Target, a DUF2325 domain-containing protein from Bacillus: MNIAIIGGINVKRNIKKIEAEYNCRLLIDDGLGCKKKRIYKKMVQESDVIVMRTSGISHLSMETVKDLAKSLNRPLVFTSNMGGFKSVLTLCQEKLAEERGN

Starting antibody Fv: VH: QVQLVQSGAEVKKPGSSVKVSCKASGGSVKRLIIGWVRQAPGQGLEWVGSVIISSGTTNYARKFQGRVTITADKSSNIAYMELTSLRFEDTAVYYCARTRKLQPFRVPGRIHYFMNVWGQGTTVTVSS VL: QSALTQPPSASGSPGQSVTISCTGTYNDVGKIYSVSWYQQHAGKVPKLMIFEVDLPKSGVPDRFSGSKSGNTASLTVSGLQAEDEADYYCSSNEDSSTITVFGGGTKLTVL

Folding the sequences together gives this model.
Amino acid sequence: MNIAIIGGINVKRNIKKIEAEYNCRLLIDDGLGCKKKRIYKKMVQESDVIVMRTSGISHLSMETVKDLAKSLNRPLVFTSNMGGFKSVLTLCQEKLAEERGN
Amino acid sequence: QVQLVQSGAEVKKPGSSVKVSCKASGGSVKRLIIGWVRQAPGQGLEWVGSVIISSGTTNYARKFQGRVTITADKSSNIAYMELTSLRFEDTAVYYCARTRKLQPFRVPGRIHYFMNVWGQGTTVTVSS
Amino acid sequence: QSALTQPPSASGSPGQSVTISCTGTYNDVGKIYSVSWYQQHAGKVPKLMIFEVDLPKSGVPDRFSGSKSGNTASLTVSGLQAEDEADYYCSSNEDSSTITVFGGGTKLTVL
Repeated sequence: MNIAIIGGINVKRNIKKIEAEYNCRLLIDDGLGCKKKRIYKKMVQESDVIVMRTSGISHLSMETVKDLAKSLNRPLVFTSNMGGFKSVLTLCQEKLAEERGN
Repeated sequence: QVQLVQSGAEVKKPGSSVKVSCKASGGSVKRLIIGWVRQAPGQGLEWVGSVIISSGTTNYARKFQGRVTITADKSSNIAYMELTSLRFEDTAVYYCARTRKLQPFRVPGRIHYFMNVWGQGTTVTVSS
Repeated sequence: QSALTQPPSASGSPGQSVTISCTGTYNDVGKIYSVSWYQQHAGKVPKLMIFEVDLPKSGVPDRFSGSKSGNTASLTVSGLQAEDEADYYCSSNEDSSTITVFGGGTKLTVL
């Protein structure tokens, strides 16, 4: 499962360990600044699910990713919760199960 | 968000039967799996069986085989659990629960089932 | 008797950590590949806390954590609070089927 996380998450030291333990790939961006449409398009194209951690991301990044996820028909989850990776993974599993009717 | 509402409390005599209903509403109701769990007074949780609402496919705990029948009405998203030849020890709260599945991260080729939404419970009392 | 064995009770003082174990008792039935944990307050319905060993259900406080080593799963409650006083059940599945097994339950007391 490929997961895009936009709005930052503190997993940088443990990315490879997390990917191995949970059988996933993480694509991560801090969600700050502007002119990231090309980066976000690639991230959305490569992902099975996209998580936007709305605390601290720019409005432009939020709208850009929302539009890309809709146009590419990718599941998108918003959260204001700044919890760790396990909480993010729970949201992803819940969203994918909902989309699949599981 | 799926919600589960169960039928009301029942008082039954030994040797009779009880049929408890569980209606699923709200949220995504596709591919619903409803599990049945009972709890006798002061005792732990005991799995009774399950049904996949769309197909009617069932599984029963060995202890209840021959006495339990679990059915489903796909059009209304209602599951039923019928327990026959009631005994005093069948006095319990009977829960329905939506069962979800996922593929475990650590053991490919297995399926993990867990109960993420629970009904309010139906008290069944078997008394003379 | 359950294929999953839990201690019947556990206790701790406020602020402490308590760990509840869940061990498979049979080679072919009691093997734990995945586990879920349920909390039940007295007179209330059970509530899913942890699934797939260590994933918290949405809304579960971070002080609840799961782990697994060999055929033993563990639920750890850190920063123990009075409202954590409840019964806790582990659960697993037989052979990738919906057939579900619960542990006997652990009564957690906050002193």

The site comprised target helix residues E21, Y22 and much of K86 to R100, with loop residues M1, N23, G101 and N102. Heavy chain (HC) CDR-H1 and CDR-H3 met the target's C-terminal tail, while CDR-H3 and light chain (LC) CDR-L2 lay against the helices. Each chain is numbered sequentially, without an antibody numbering scheme.

All structures and binding outcomes here are computational predictions, not measured results. Each round edited the best design so far, called the reference, which was initially the starting Fv.

## Round 1

HC R100->H, LC F51->T and LC D54->Y ranked far lower than the reference. The variant had no reliable pose, so its contacts were unknown. HC R100 had hydrogen-bonded to the target N102 backbone, LC F51 had rested on target T90, and LC D54 had formed a salt bridge with target K86. The edits sacrificed reach, nonpolar surface and charge, respectively, and any of these could have mattered.

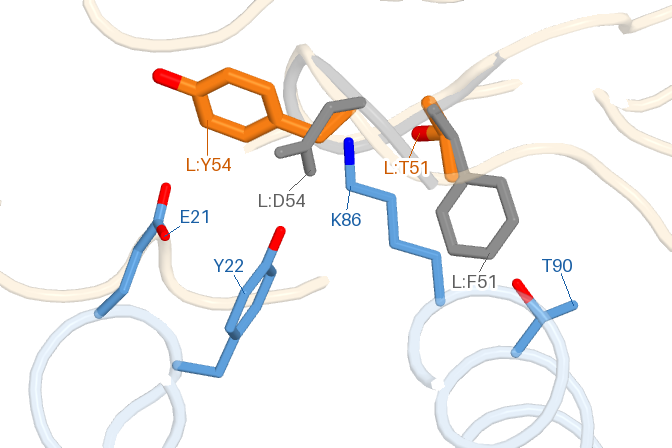
LC D54->Y and F51->T overlaid on the reference pose near target E21, Y22, K86 and T90, with old side chains gray, new ones orange and target residues blue. These views use one predicted model apiece and draw its polar contacts as dashes; only those that persist from model to model count as bonds in the text.

## Round 2

HC S28->H, HC R31->Q and LC L55->Q were predicted to weaken binding greatly. No dependable pose emerged. HC S28 had only grazed the target, but HC R31 had hydrogen-bonded to the target R100 backbone, and LC L55 had packed against target K86 and L89. Glutamine may have been too short for the former role or too polar for the latter.

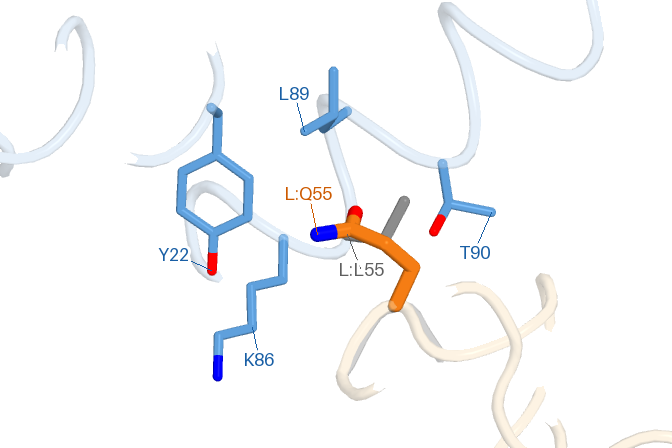
LC L55->Q overlaid on the reference pose, with target Y22, K86, L89 and T90.

## Round 3

With HC R100->L, LC I32->F and LC D54->N, predicted binding was much weaker. The model could not place the Fv with confidence. Leucine's side chain could not reproduce the hydrogen bond from HC R100 to target N102, and asparagine lacked the charge that had paired LC D54 with target K86. LC I32 had made no lasting contact.

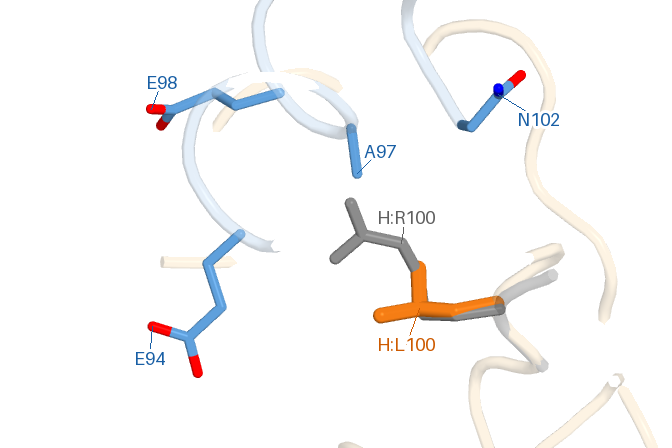
HC R100->L overlaid on the reference pose, with target E94, A97, E98 and N102.

## Round 4

HC R31->D, HC F105->V and HC R106->K were far inferior by the score. The pose was uncertain. Aspartate reversed the charge at HC 31, and valine offered less surface where HC F105 had covered target Y22, L89 and Q93. Lysine kept the charge of HC R106, though perhaps not the geometry of its salt bridge with target E21.

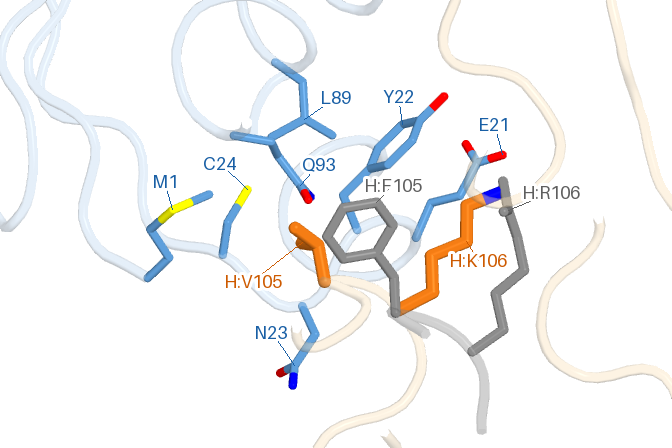
HC F105->V and R106->K, with target M1, E21, Y22, N23, C24, L89 and Q93.

## Round 5

HC R31->N, LC D54->W and LC K57->H were predicted to impair binding severely. Again no trustworthy pose was found. Asparagine shortened the side chain that had reached the target R100 backbone. Tryptophan may have crowded the spot where LC D54 had hydrogen-bonded to target Y22, while LC K57 had only brushed target T90 and E94.

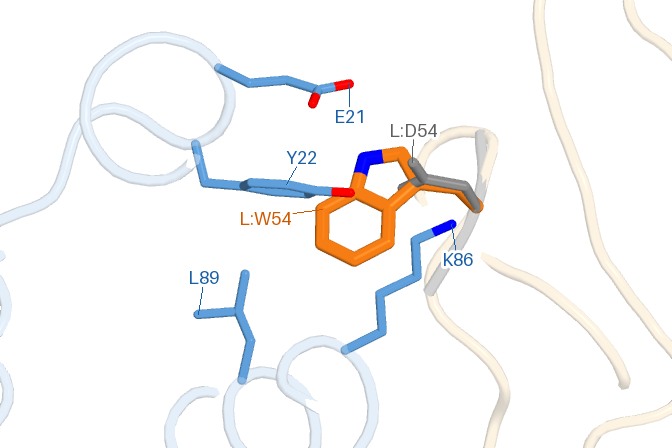
LC D54->W overlaid on the reference pose, with target E21, Y22, K86 and L89.

## Round 6

HC V29->S, HC Q103->H and HC F105->L ranked higher, and all were carried into a new reference. Neither HC V29 nor HC Q103 had held a steady contact. Now HC S29 hydrogen-bonded to the target G101 backbone, and HC H103 packed against and hydrogen-bonded to target R100. HC L105 kept target L89, traded Y22 and Q93 for M1, and bonded through its backbone to target N23.

Elsewhere, HC R31 and R98 gained hydrogen bonds to the tail's backbone, and HC R106 settled against target Y22. Better anchoring of the tail was a plausible explanation, though no edit was tested alone.

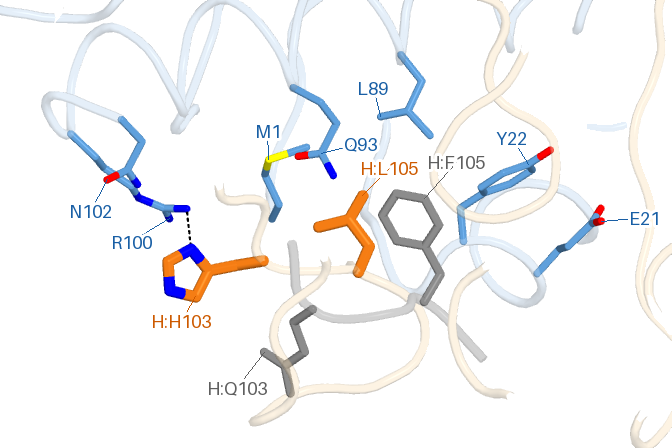
HC F105->L and Q103->H, with target M1, E21, Y22, L89, Q93, R100 and N102.

## Round 7

HC S29->Y, LC L55->I and LC S58->R were predicted to weaken binding sharply. The pose could not be trusted. Tyrosine put a large ring where HC S29 had bonded to target G101, and isoleucine's earlier branching may have altered the fit of LC 55 against target K86 and L89. LC S58 had been peripheral in this reference.

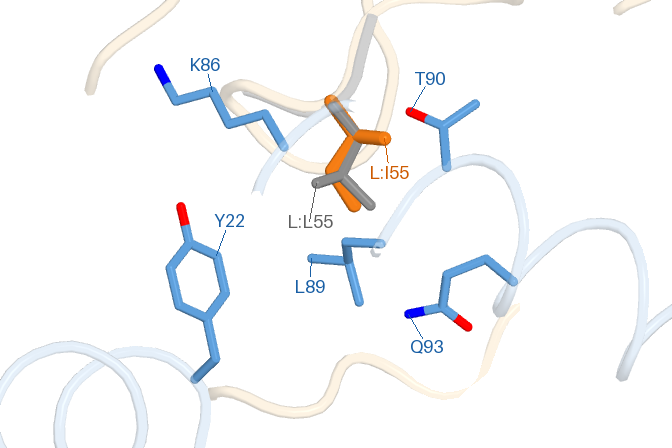
LC L55->I overlaid on the reference pose, with target Y22, K86, L89, T90 and Q93.

## Round 8

Predicted binding was far weaker with HC S29->F, LC D54->N and LC S97->N. HC F29 lost serine's hydrogen bond to target G101 and made no steady contact in its place. LC N54 kept the bond to target Y22 and the packing against K86, but lost the salt bridge. LC 97 stayed off the target, and HC L105 gained contact with target Y22.

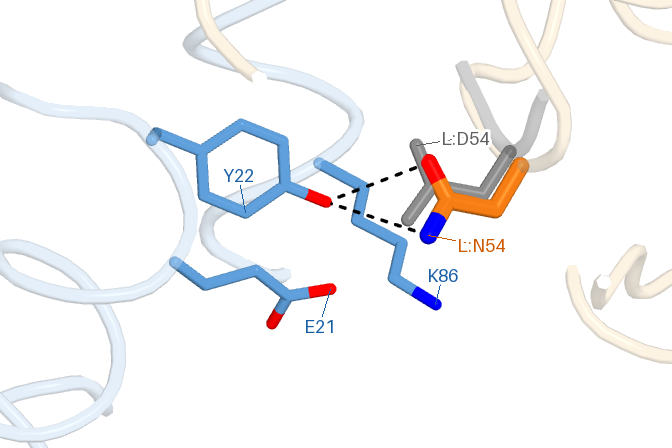
LC D54->N, with target E21, Y22 and K86.

## Round 9

HC S28->T, LC G30->E and LC D54->N were superior by the score and together became the reference. HC 28 still only skimmed target E98, and LC 30 made no steady contact. LC D54 had sat near the like charge of target E21, whereas neutral LC N54 hydrogen-bonded to both E21 and Y22. Relief of that repulsion may have offset the lost salt bridge with target K86.

HC K30 and L105 gained backbone hydrogen bonds to target G101 and Q93, respectively, while HC R98 released target N102 and LC L55 left K86. Since LC D54->N was tolerated here, the low rankings in rounds 3 and 8 more likely arose from its companion edits.

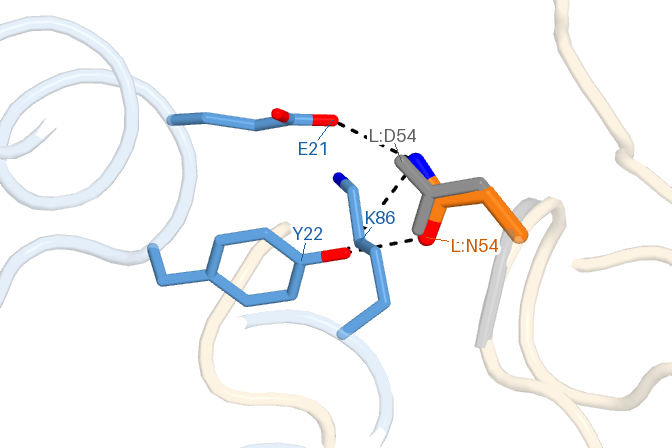
LC D54->N, with target E21, Y22 and K86.

## Round 10

HC I52->T, HC N116->D and LC V53->L were predicted to improve binding, and the reference took on all three. None of these positions touched the target steadily before or after. LC E52 gained a hydrogen bond to target Q93, and HC L105 and LC L55 regained packing against target L89 and K86, respectively. However, HC S29 and H103 lost their hydrogen bonds to target G101 and R100. The contacts did not clearly explain the gain, which may have reflected shifts in loop shape.

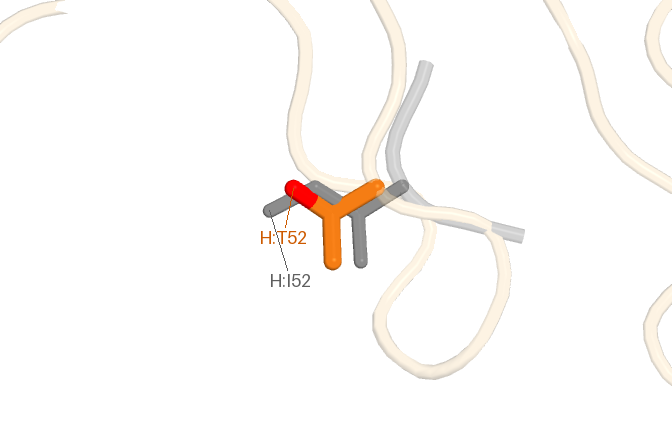
HC I52->T, with no target residue near enough to draw.

## Round 11

HC R100->K, HC L102->W and LC F51->Q ranked much lower. There was no credible pose to inspect. Lysine preserved the charge but not the guanidinium group of HC R100, which had bonded to the target N102 backbone. Tryptophan added bulk where HC L102 had lightly met target Q93 and A97, and glutamine removed the LC ring resting on target T90.

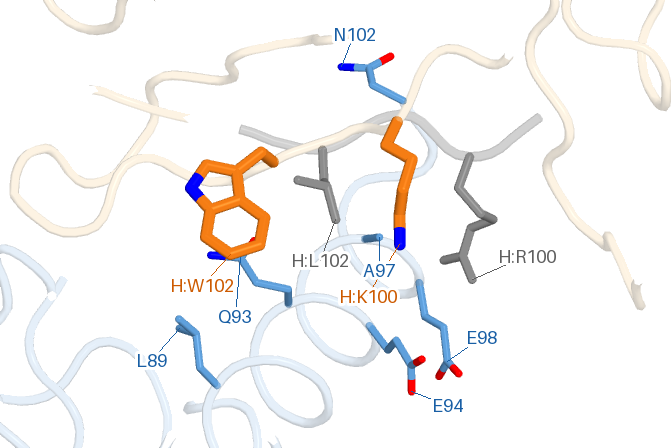
HC L102->W and R100->K, with target L89, Q93, E94, A97, E98 and N102.

## Round 12

HC R31->P, HC L105->F and LC L55->K were predicted to impair binding heavily. The placement was unreliable. HC R31 had hydrogen-bonded along target R100, G101 and N102, and proline has no hydrogen bond donor. Lysine at LC 55 risked repelling target K86. Phenylalanine at HC 105 had been accommodated in the starting Fv, making it a less likely sole cause.

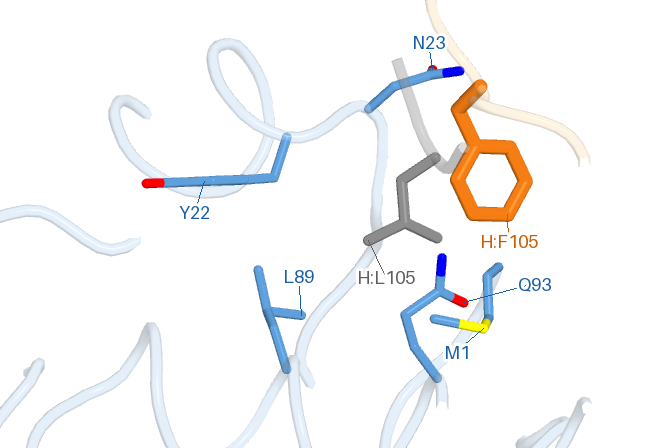
HC L105->F overlaid on the reference pose, with target M1, Y22, N23, L89 and Q93.

## Round 13

By the score, HC K101->Y, HC R106->Y and LC P56->Y were greatly inferior. The model settled on no convincing pose. HC K101 had held target N102, HC R106 had lain against target E21 and Y22, and LC P56 had touched target K86 while its backbone bonded to T90. The rings may have crowded these contacts, and losing proline may have loosened CDR-L2.

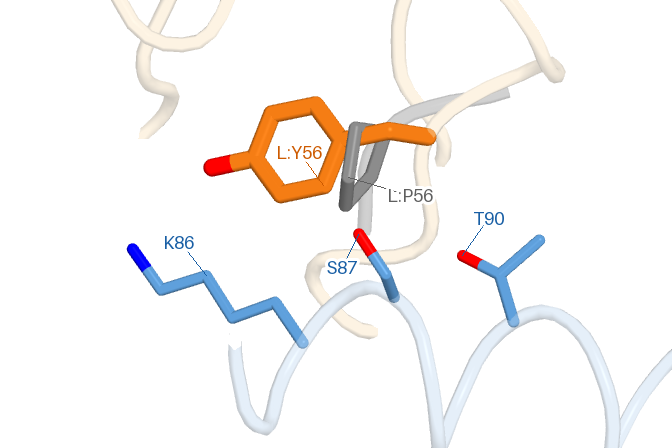
LC P56->Y overlaid on the reference pose, with target K86, S87 and T90.

## Round 14

HC S29->N, HC L102->M and LC E52->H left predicted binding much weaker. The new contacts could not be read with confidence. HC S29 had nestled against target N102, where asparagine may have been too large, and histidine may not have preserved the bond from LC E52 to target Q93. HC L102 had been marginal.

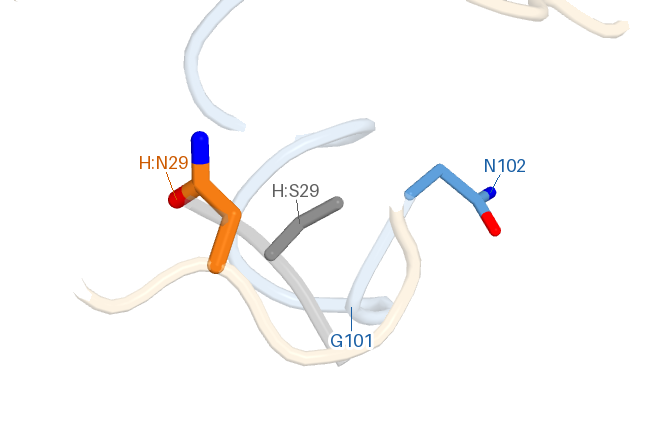
HC S29->N overlaid on the reference pose, with target G101 and N102.

## Final design

The round 10 design was the best overall and ranked far higher than the start, with a confidently modelled interface. It carried HC S28->T, V29->S, I52->T, Q103->H, F105->L and N116->D, plus LC G30->E, V53->L and D54->N.

Final Fv: VH: QVQLVQSGAEVKKPGSSVKVSCKASGGTSKRLIIGWVRQAPGQGLEWVGSVTISSGTTNYARKFQGRVTITADKSSNIAYMELTSLRFEDTAVYYCARTRKLHPLRVPGRIHYFMDVWGQGTTVTVSS VL: QSALTQPPSASGSPGQSVTISCTGTYNDVEKIYSVSWYQQHAGKVPKLMIFELNLPKSGVPDRFSGSKSGNTASLTVSGLQAEDEADYYCSSNEDSSTITVFGGGTKLTVL

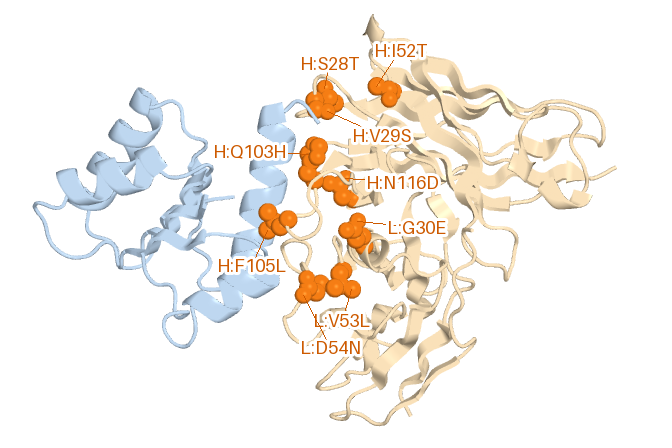
The whole final complex, with the target pale blue, the binder pale orange and side chains differing from the start as orange spheres.

## What the target wanted

At the target's tail, the predictions favored arginines at HC 31 and HC 100 as hydrogen bond donors to exposed backbone. A small serine at HC 29 and lysine at HC 101 lay against target N102, with histidine at HC 103 against target R100.

On the helices, they favored leucines at HC 105 and LC 55 around target L89, with LC F51 and P56 at target T90. Polar partners surrounded this packing: HC R106 and a compact, neutral LC N54 near target E21 and Y22, LC E52 bonded to target Q93, and LC K57 in a salt bridge with target E94.

The predictions argued against replacing those arginines or LC L55, and against aromatic rings at HC 29, LC 54 or LC 56. Every edit was tested in combination, so these preferences remained inferences about individual positions.